The starting design was a 68-residue minibinder that laid its first helix across a largely helical surface of TodR, a protein from the Pseudomonas putida group. All structures and outcomes described here came from computer prediction, and none was measured.

TodR target: MSMKTSDLNMLVALNALIEERSVTGATRRLHLSSPVMSRPLARLRETLDDPILVRAYRSMVPTPKALQMQEQVRGIVELAEGYFAQRQGFDLDRLSRTFK

Starting binder: SEERRERILYRFVRLFFEAQRKGGPRGFARENGIPYDPNDPDEVQTVPQRMLQSLKETAVRLVEAEEQ

Computed backbone of the complex, before any changes:
């Protein structure tokens, strides 16, 4: 598969990891097996040089970097999903607007 | 044109990952001489948006260059 598909899969996985605050939750949301999710998470950690999620007592919490990029990641994923699901023209100008 | 828009999207995503590896909005501000005070709520709101706009413009420019 082309490098383009791999980059988008990493972004979608990143969004799920941040929103679910759980590897298991993200895996379930994306309908992936655990081995499939572990590869994107490891690649994300290396690409971003950041753990993304860290253990905090009995739960996982996003790192400061993950929190900082959360709204941006969600916005990019939403635009990409709209593009592929509905064949809407991709409009990068929507990404420069706030989504809150 | 659909193919072009898709190429821009994928380039933008790659640039986004690279920018976040380089310190995200703070790194972007440093590289461009832009003030970025984490205690200034206006800058915390706007600098990330400026980064995204810059990445968009770069993605468009790179894809256009590839077509020539």
């Amino acid at each position: 598969m082309s490098m383009k598909t791999s980059d988008l899969n990493m972004l979608v996985a990143l969004n799920a990891l941040i929103e679910e605050r759980s590897v298991t939750g993200a895996t379930r949301r994306l309908h992936l097996s655990s081995p499939v999710m572990s590869r994107p998470l490891a690649r994300l950690r290396e690409t971003l040089d950041d753990p993304i999620l860290v253990r905090a007592y009995r739960s996982m919490v996003p790192t400061p970097k993950a929190l900082q990029m959360q709204e941006q990641v969600r916005g990019i994923v939403e635009l990409a999903e709209g593009y592929f699901a509905q064949r809407q023209g991709f409009d990068l100008d929507r990404l420069s607007r706030t989504f809150k | 044109s659909e193919e072009r828009r898709e190429r821009i999207l994928y380039r933008f995503v790659r640039l986004f990952f690279e920018a976040q590896r380089k310190g995200g909005p703070r790194g972007f501000a440093r590289e461009n001489g832009i003030p970025y005070d984490p205690n200034d709520p206006d800058e915390v709101q706007t600098v990330p948006q400026r980064m995204l706009q810059s990445l968009k413009e770069t993605a468009v420019r790179l894809v256009e260059a590839e077509e020539q």

Along that first helix, the binder's Leu9, Phe12, Val13, Phe16 and Phe17 rested against mostly hydrophobic target side chains, including Leu11, Ile76 and Phe84. Polar contacts lay around them: the binder's Arg14 formed a salt bridge with target Asp7, while its Gln20 and Arg21 made hydrogen bonds. The third helix reached the target through binder residues Leu52 and Lys56. Each trial made replacements in the parent sequence, meaning the best binder up to that point, and was compared with it.

Trial 1 combined Val13Tyr, Arg14Phe and Pro48Glu, which together appeared to disfavor predicted binding strongly. The variant could not be placed on the target with confidence. In the parent sequence, Val13 had fitted against target Asp7 and Leu11, whereas Pro48 only grazed target Gln72. A bulky tyrosine may have crowded the interface, and phenylalanine could not keep Arg14's salt bridge.

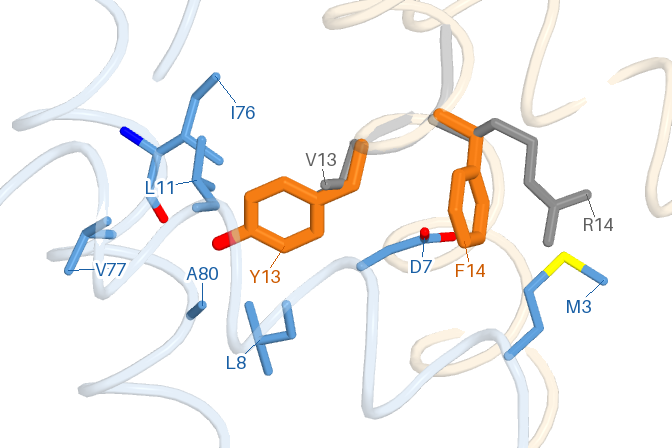
Val13Tyr and Arg14Phe laid onto the earlier pose near target Asp7 and Leu11, with old side chains gray, new ones orange and target residues blue. The close-ups each come from a single predicted structure, whose polar contacts are dashed; the discussion ignores those that don't recur across predictions.

As far as modelled binding went, trial 2's Arg5Ala and Phe17Met were detrimental. The binder's Phe17 had reached target Met10, Leu11, Leu44, Thr47 and Leu48, but methionine kept only Thr47 and Leu48. A slender chain probably filled this hydrophobic patch less well than a ring. New packing of Ala5 on target Phe90, and of Arg21 on target Thr47, did not make up the difference.

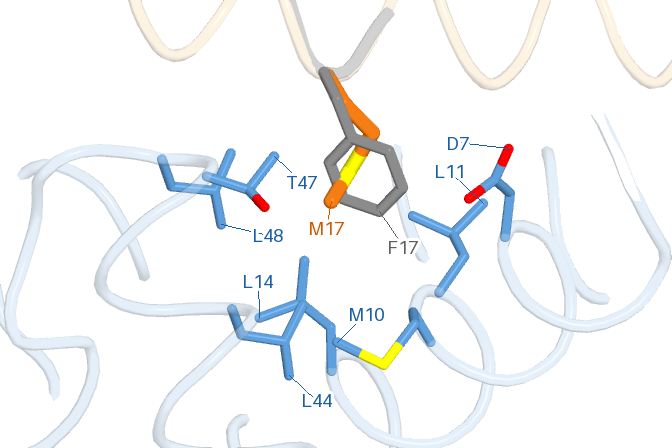
Phe17Met with target Met10, Leu11, Leu44, Thr47 and Leu48.

Engineered into the parent sequence in trial 3, Arg14Ala and Gln20Leu greatly loosened predicted binding. No reliable pose emerged. Alanine removed the charge that had paired with target Asp7, and leucine lacked the amide with which Gln20 had hydrogen-bonded to target Gln68 and Gln72. Either loss could have been responsible.

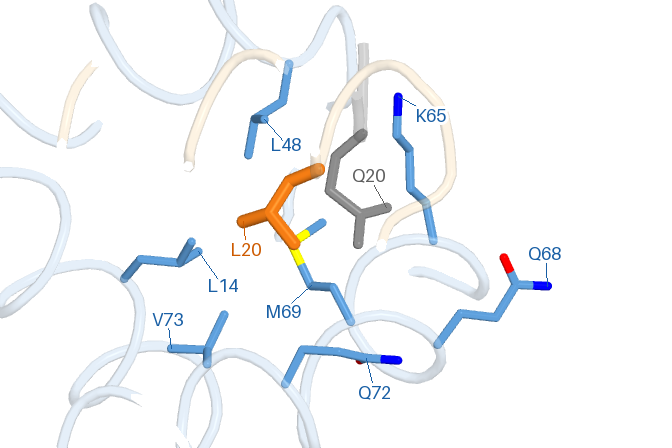
Gln20Leu with target Lys65, Gln68, Met69 and Gln72.

For Arg7Ala and Phe16Val, in trial 4, the computed result was much weaker binding. The binder's Arg7 had sat near the like charge of target Lys4, so removing it should have eased repulsion. Suspicion therefore fell on the loss of Phe16, whose ring had spanned target Leu11, Gln72, Val73 and Ile76. Valine was probably too short to do so, although no dependable pose was available to check.

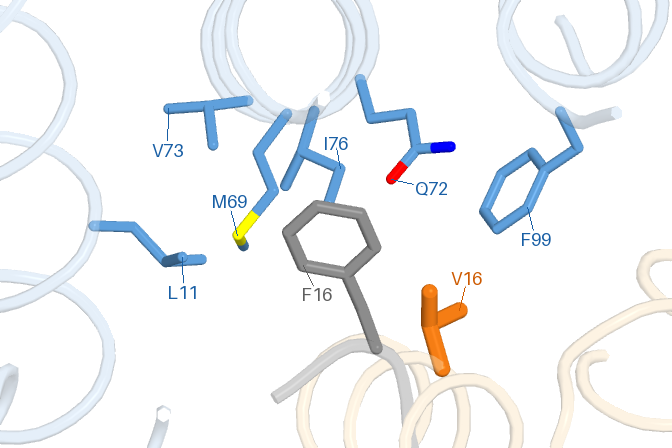
Phe16Val with target Leu11, Gln72, Val73 and Ile76.

Carrying trial 5's Phe12Tyr, Phe16Asp and Lys56Asp, the design was predicted to bind far more weakly than the parent sequence. Its position on the target became uncertain, and each replacement had a plausible cost. Tyrosine added a hydroxyl where Phe12 had met target Ile76 and Leu95, Asp16 brought charge to a hydrophobic site, and Asp56 reversed the charge that had paired with target Asp93.

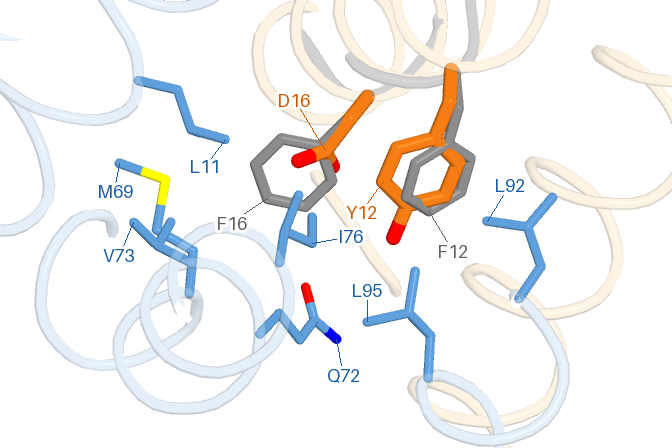
Phe16Asp and Phe12Tyr laid onto the earlier pose, with target Leu11, Val73, Ile76 and Leu95.

For trial 6's Phe17Leu and Arg21Glu, the predicted binding verdict was unfavorable. Leu17 leaned on target Asp7 and gave up the patch that phenylalanine had covered, suggesting that hydrophobicity alone was not enough there. Arg21 had donated hydrogen bonds to the backbone of target Glu46 and Thr47. Glutamate could not do this, and merely brushed target Thr47, Leu48 and Lys65.

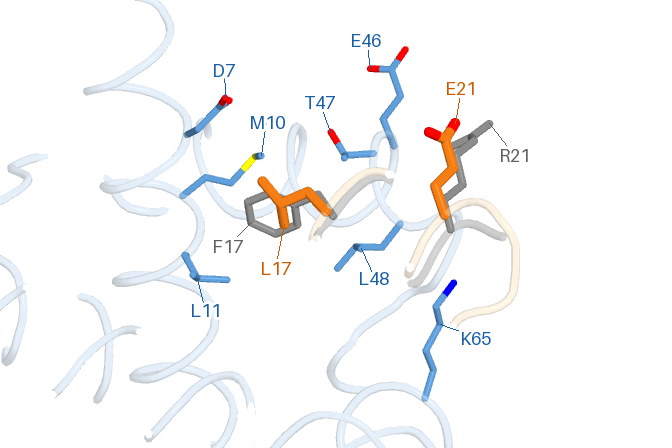
Phe17Leu and Arg21Glu with target Asp7, Leu11, Glu46, Thr47 and Leu48.

Taken together, Glu6Val and Phe12Leu appeared to favor predicted binding in trial 7. Glu6 had lain against target Tyr83, and the nonpolar Val6 packed on target Phe84 instead. Leu12 kept target Ile76 but let go of Leu95. Elsewhere, the binder's Arg5, Val13 and Phe16 picked up target Tyr83, Leu8 and Met69, respectively, while its Leu9 lost target Phe90. The smaller side chains may have let the helix settle more snugly, though neither could be credited alone. Both were carried into the new parent sequence.

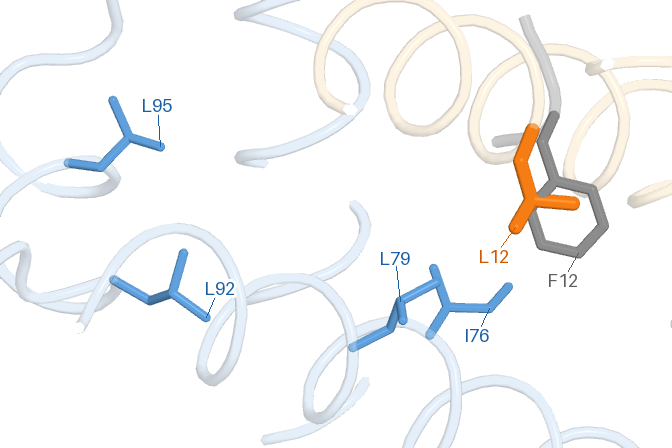
Phe12Leu with target Ile76, Leu79, Leu92 and Leu95.

In terms of computed binding, trial 8's Glu2Arg, Leu9Ile and Phe16Trp were roughly neutral. Arg2 lost glutamate's salt bridge to target Arg87, and Ile9 kept target Ala80 while trading Phe84 for Leu79 and Tyr83. Trp16 retained most of phenylalanine's neighbors, reached target Leu14 and hydrogen-bonded to target Gln72, so the site evidently had room for a larger ring. However, the binder's Gln20 lost its bond to target Lys65, and its Leu52 left target Gln72. Gains and losses may have cancelled, and the parent sequence stayed.

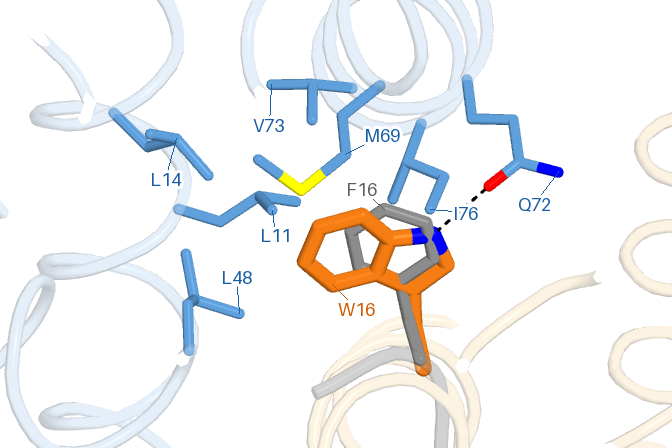
Phe16Trp with target Leu11, Leu14, Met69, Gln72 and Ile76.

Introduced in trial 9, Leu12Ile, Arg14Ile and Phe17His sharply loosened modelled binding. The prediction gave no trustworthy arrangement of the two proteins. Isoleucine at position 12 was a modest change of shape beside target Ile76. The likelier costs were the lost salt bridge to target Asp7 and the smaller, more polar histidine ring facing target Met10, Leu11 and Leu44.

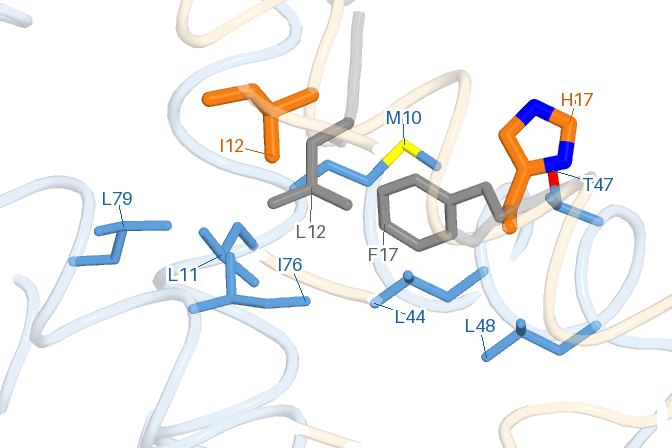
Phe17His and Leu12Ile with target Met10, Leu11, Leu44 and Ile76.

Trial 10 made Leu12Phe, Gln20Phe and Arg21Glu, and the computed binding was far weaker. No confident placement was found. Phe12 and Glu21 had each appeared in designs that did dock, and Arg21 only skimmed target Thr47 in this parent sequence. That pointed tentatively to Phe20, a rigid ring replacing a flexible polar chain beside target Leu48, Lys65 and Met69.

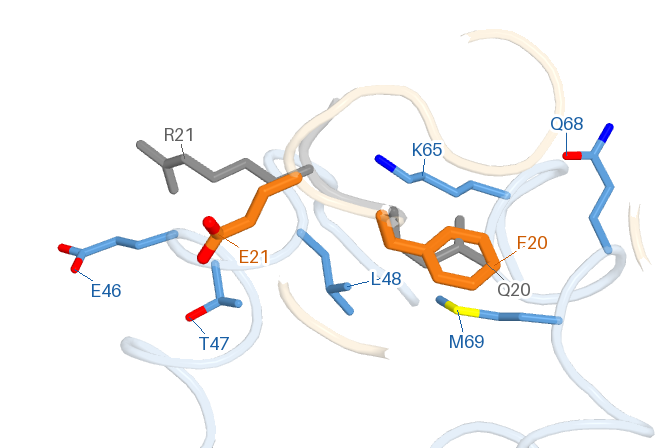
Gln20Phe and Arg21Glu with target Thr47, Leu48, Lys65 and Met69.

With Glu2Ser and Tyr10Ser, the binder of trial 11 was predicted to bind about as well as the parent sequence. Ser2 gave up the salt bridge to target Arg87 and hardly touched it. Ser10 still met target Lys4 but no longer reached Leu8. Since both side chains shrank at little apparent cost, those contacts were probably peripheral. Neither replacement was kept.

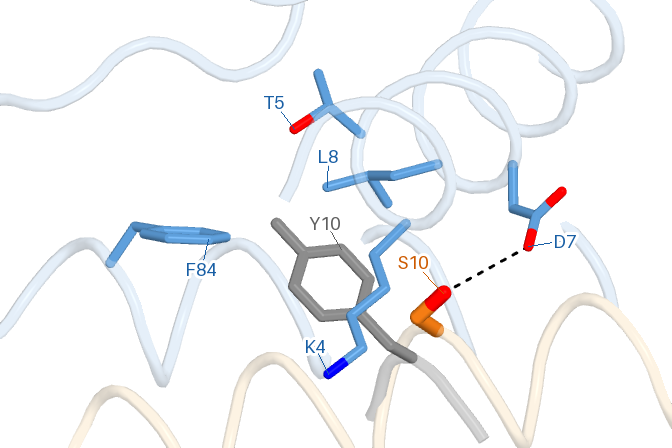
Tyr10Ser with target Lys4, Asp7 and Leu8.

Looking at Pro25Ala, Pro48Lys and Leu52Met in trial 12, the modelled binding verdict was favorable. The binder's Pro48 had made only glancing contact with target Gln68 and Gln72. Lys48 packed against both, hydrogen-bonded to the backbone of Gln68 and used its own backbone to bond with Gln72. Lysine offered donor groups that proline lacked, which plausibly suited this polar edge. Met52 kept leucine's contacts with target Gln72 and Ile76, Ala25 lost proline's contact with target Gln68, and the binder's Gln45 gained a hydrogen bond to target Glu71. The three replacements, never tested separately, all entered the parent sequence.

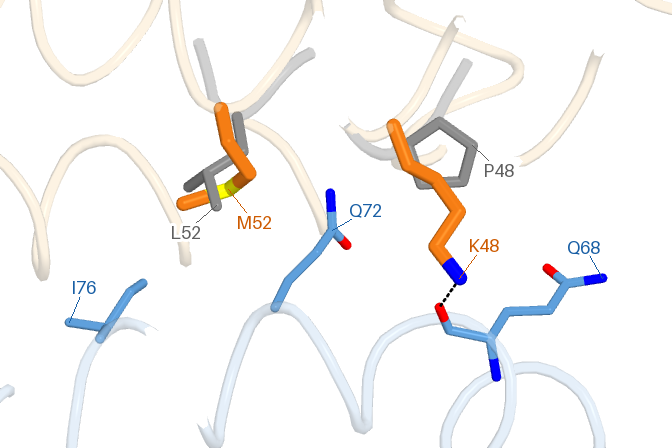
Pro48Lys and Leu52Met with target Gln68, Gln72 and Ile76.

As a set, trial 13's Leu9Met, Leu12Asn and Val13Thr appeared to disfavor predicted binding heavily. The complex could no longer be modelled reliably. Asparagine and threonine put polar groups where Leu12 had met target Ile76 and Val13 had met target Asp7, Leu8 and Leu11, probably spoiling a nonpolar face. Methionine's effect near target Ala80, Tyr83 and Phe84 could not be separated out.

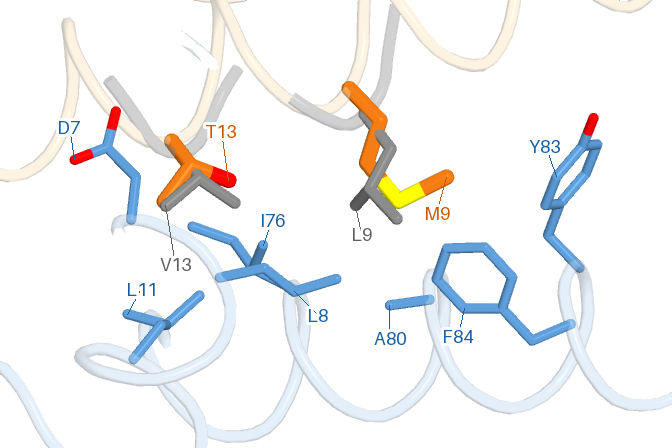
Val13Thr and Leu9Met with target Leu8, Leu11, Ala80, Tyr83 and Phe84.

As far as predicted binding went, Arg14Ile, Gln20Ser and Met51Glu in trial 14 were highly detrimental. The binder found no convincing pose. Its Met51 had scarcely touched target Gln72, so the other replacements looked more consequential. Isoleucine removed the salt bridge to target Asp7, and serine, though polar, was probably too short to copy Gln20's packing on target Leu48 and Met69 or its hydrogen bond to Gln72.

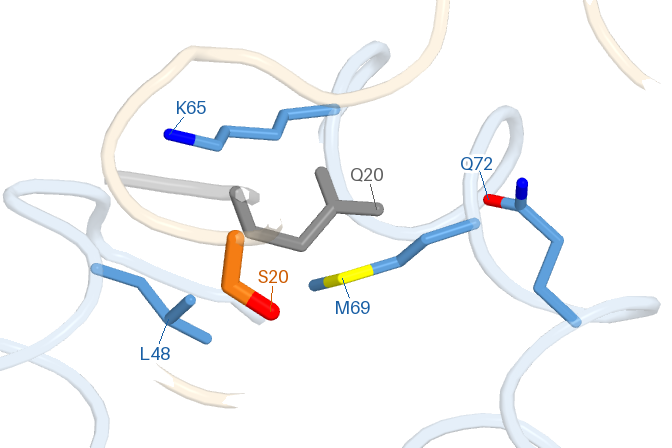
Gln20Ser laid onto the earlier pose, with target Leu48, Lys65, Met69 and Gln72.

Built into the parent sequence for trial 15, Glu2Asp, Phe16Ile and Arg21Gln loosened computed binding severely. The docking was too uncertain to show new contacts. Glu2 had been only marginally in touch with target Gln86. Isoleucine, however, probably could not fill Phe16's space between target Leu11, Met69 and Ile76, and the shorter, uncharged Gln21 may have missed arginine's bonds to the backbone of target Glu46 and Thr47.

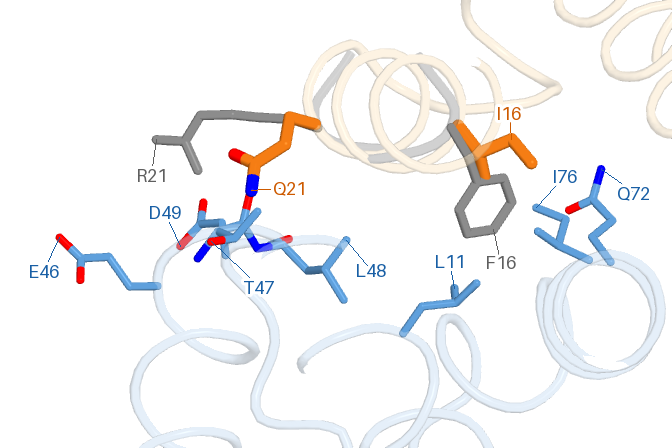
Phe16Ile and Arg21Gln laid onto the earlier pose, with target Leu11, Glu46, Thr47 and Ile76.

The prediction for trial 16's Val6Arg, Tyr10Arg and Phe16Val was much weaker binding. Again there was no credible pose, as with every non-aromatic residue tried at binder position 16. The arginines may have added to the trouble, one displacing valine from target Phe84 and the other bringing positive charge toward target Lys4.

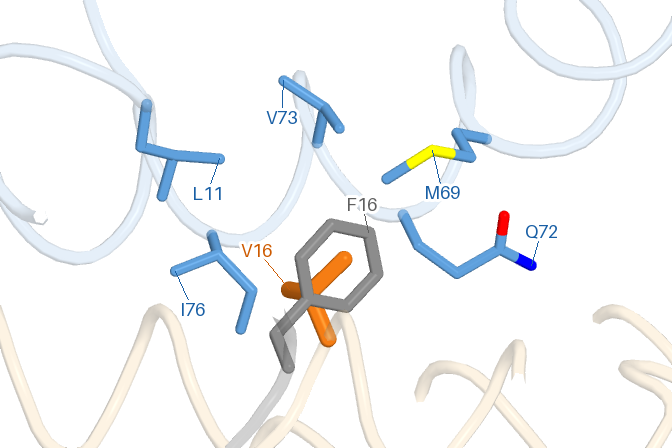
Phe16Val with target Leu11, Met69, Gln72, Val73 and Ile76.

Carrying Phe17Ile, Arg21Asp and Met51Gln, the design in trial 17 was expected to be a far weaker binder than the parent sequence. Ile17 touched target Asp7 and Met10 but abandoned Leu11, Leu44, Thr47 and Leu48, while Asp21 made no lasting contact. The binder's Leu12 also came off target Ile76, and its Gln20 lost the bond to target Lys65, suggesting that the helix had shifted. A new hydrogen bond from Gln51 to target Gln72 did not compensate.

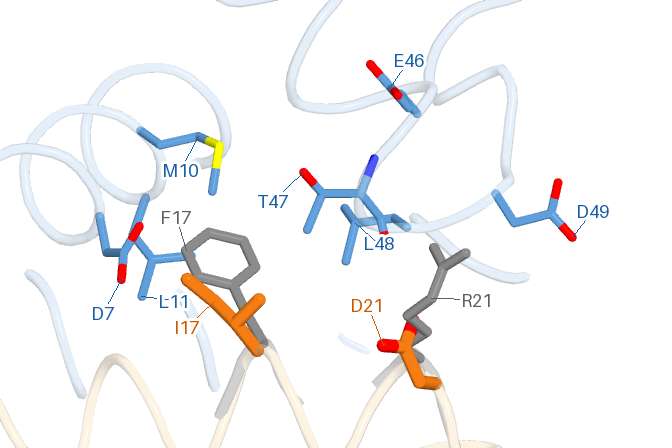
Phe17Ile and Arg21Asp with target Asp7, Met10, Glu46, Thr47 and Leu48.

For Arg5Glu, Tyr10Trp and Phe16Ile in trial 18, the computed binding verdict was strongly unfavorable. No pose could be assigned with confidence. Glutamate may have disturbed Arg5's packing on target Tyr83, and tryptophan added bulk near target Lys4 and Leu8. The loss of the ring at binder position 16 was the simplest explanation, since it matched the earlier pattern.

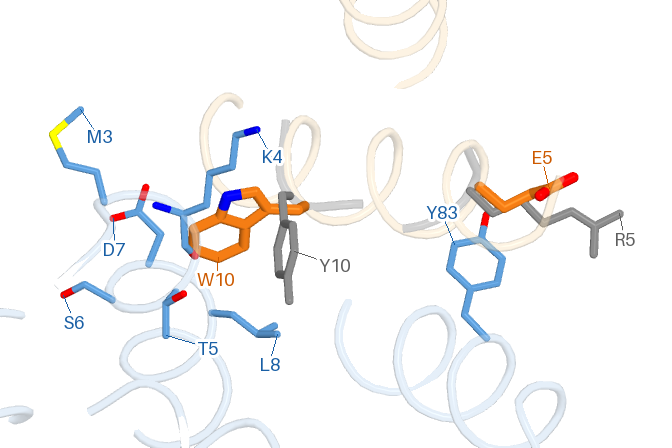
Tyr10Trp and Arg5Glu laid onto the earlier pose, with target Lys4, Leu8 and Tyr83.

The best design overall came from trial 12 and carried Glu6Val, Phe12Leu, Pro25Ala, Pro48Lys and Leu52Met. It was predicted to bind far better than the starting design, with a confidently modelled interface.

Final binder: SEERRVRILYRLVRLFFEAQRKGGARGFARENGIPYDPNDPDEVQTVKQRMMQSLKETAVRLVEAEEQ

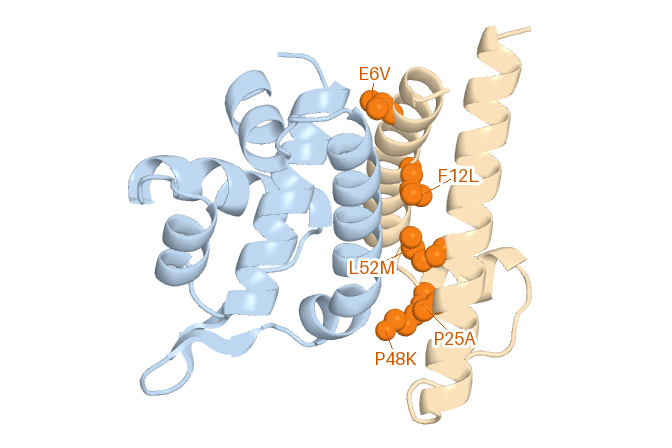
The whole final complex, with the target pale blue, the binder pale orange and the side chains that differ from the start as orange spheres.

Because replacements always came in groups, the lessons for single positions were inferences. The predictions favored a binder helix anchored by aromatic rings: Phe16, or possibly tryptophan, among target Leu11, Met69, Val73 and Ile76, and Phe17 against target Met10, Leu11, Leu44 and Leu48. Beside them, they favored modest aliphatic side chains at binder positions 6, 9, 12 and 13, covering target Phe84, Ala80, Ile76 and Leu8.

Around that core, the predictions favored Arg14 paired with target Asp7, Gln20 reaching target Lys65 and Gln72, and Arg21 bonding to the backbone of target Glu46 and Thr47. On the third helix, they favored Lys48 and Met52 along target Gln68, Gln72 and Ile76. Binder position 2 seemed tolerant, and position 10 accepted serine. The changes to avoid, by these predictions, were shrinking either aromatic anchor, adding polar groups to the hydrophobic face, and giving up the charge or hydrogen bonding at binder positions 14, 20 and 21.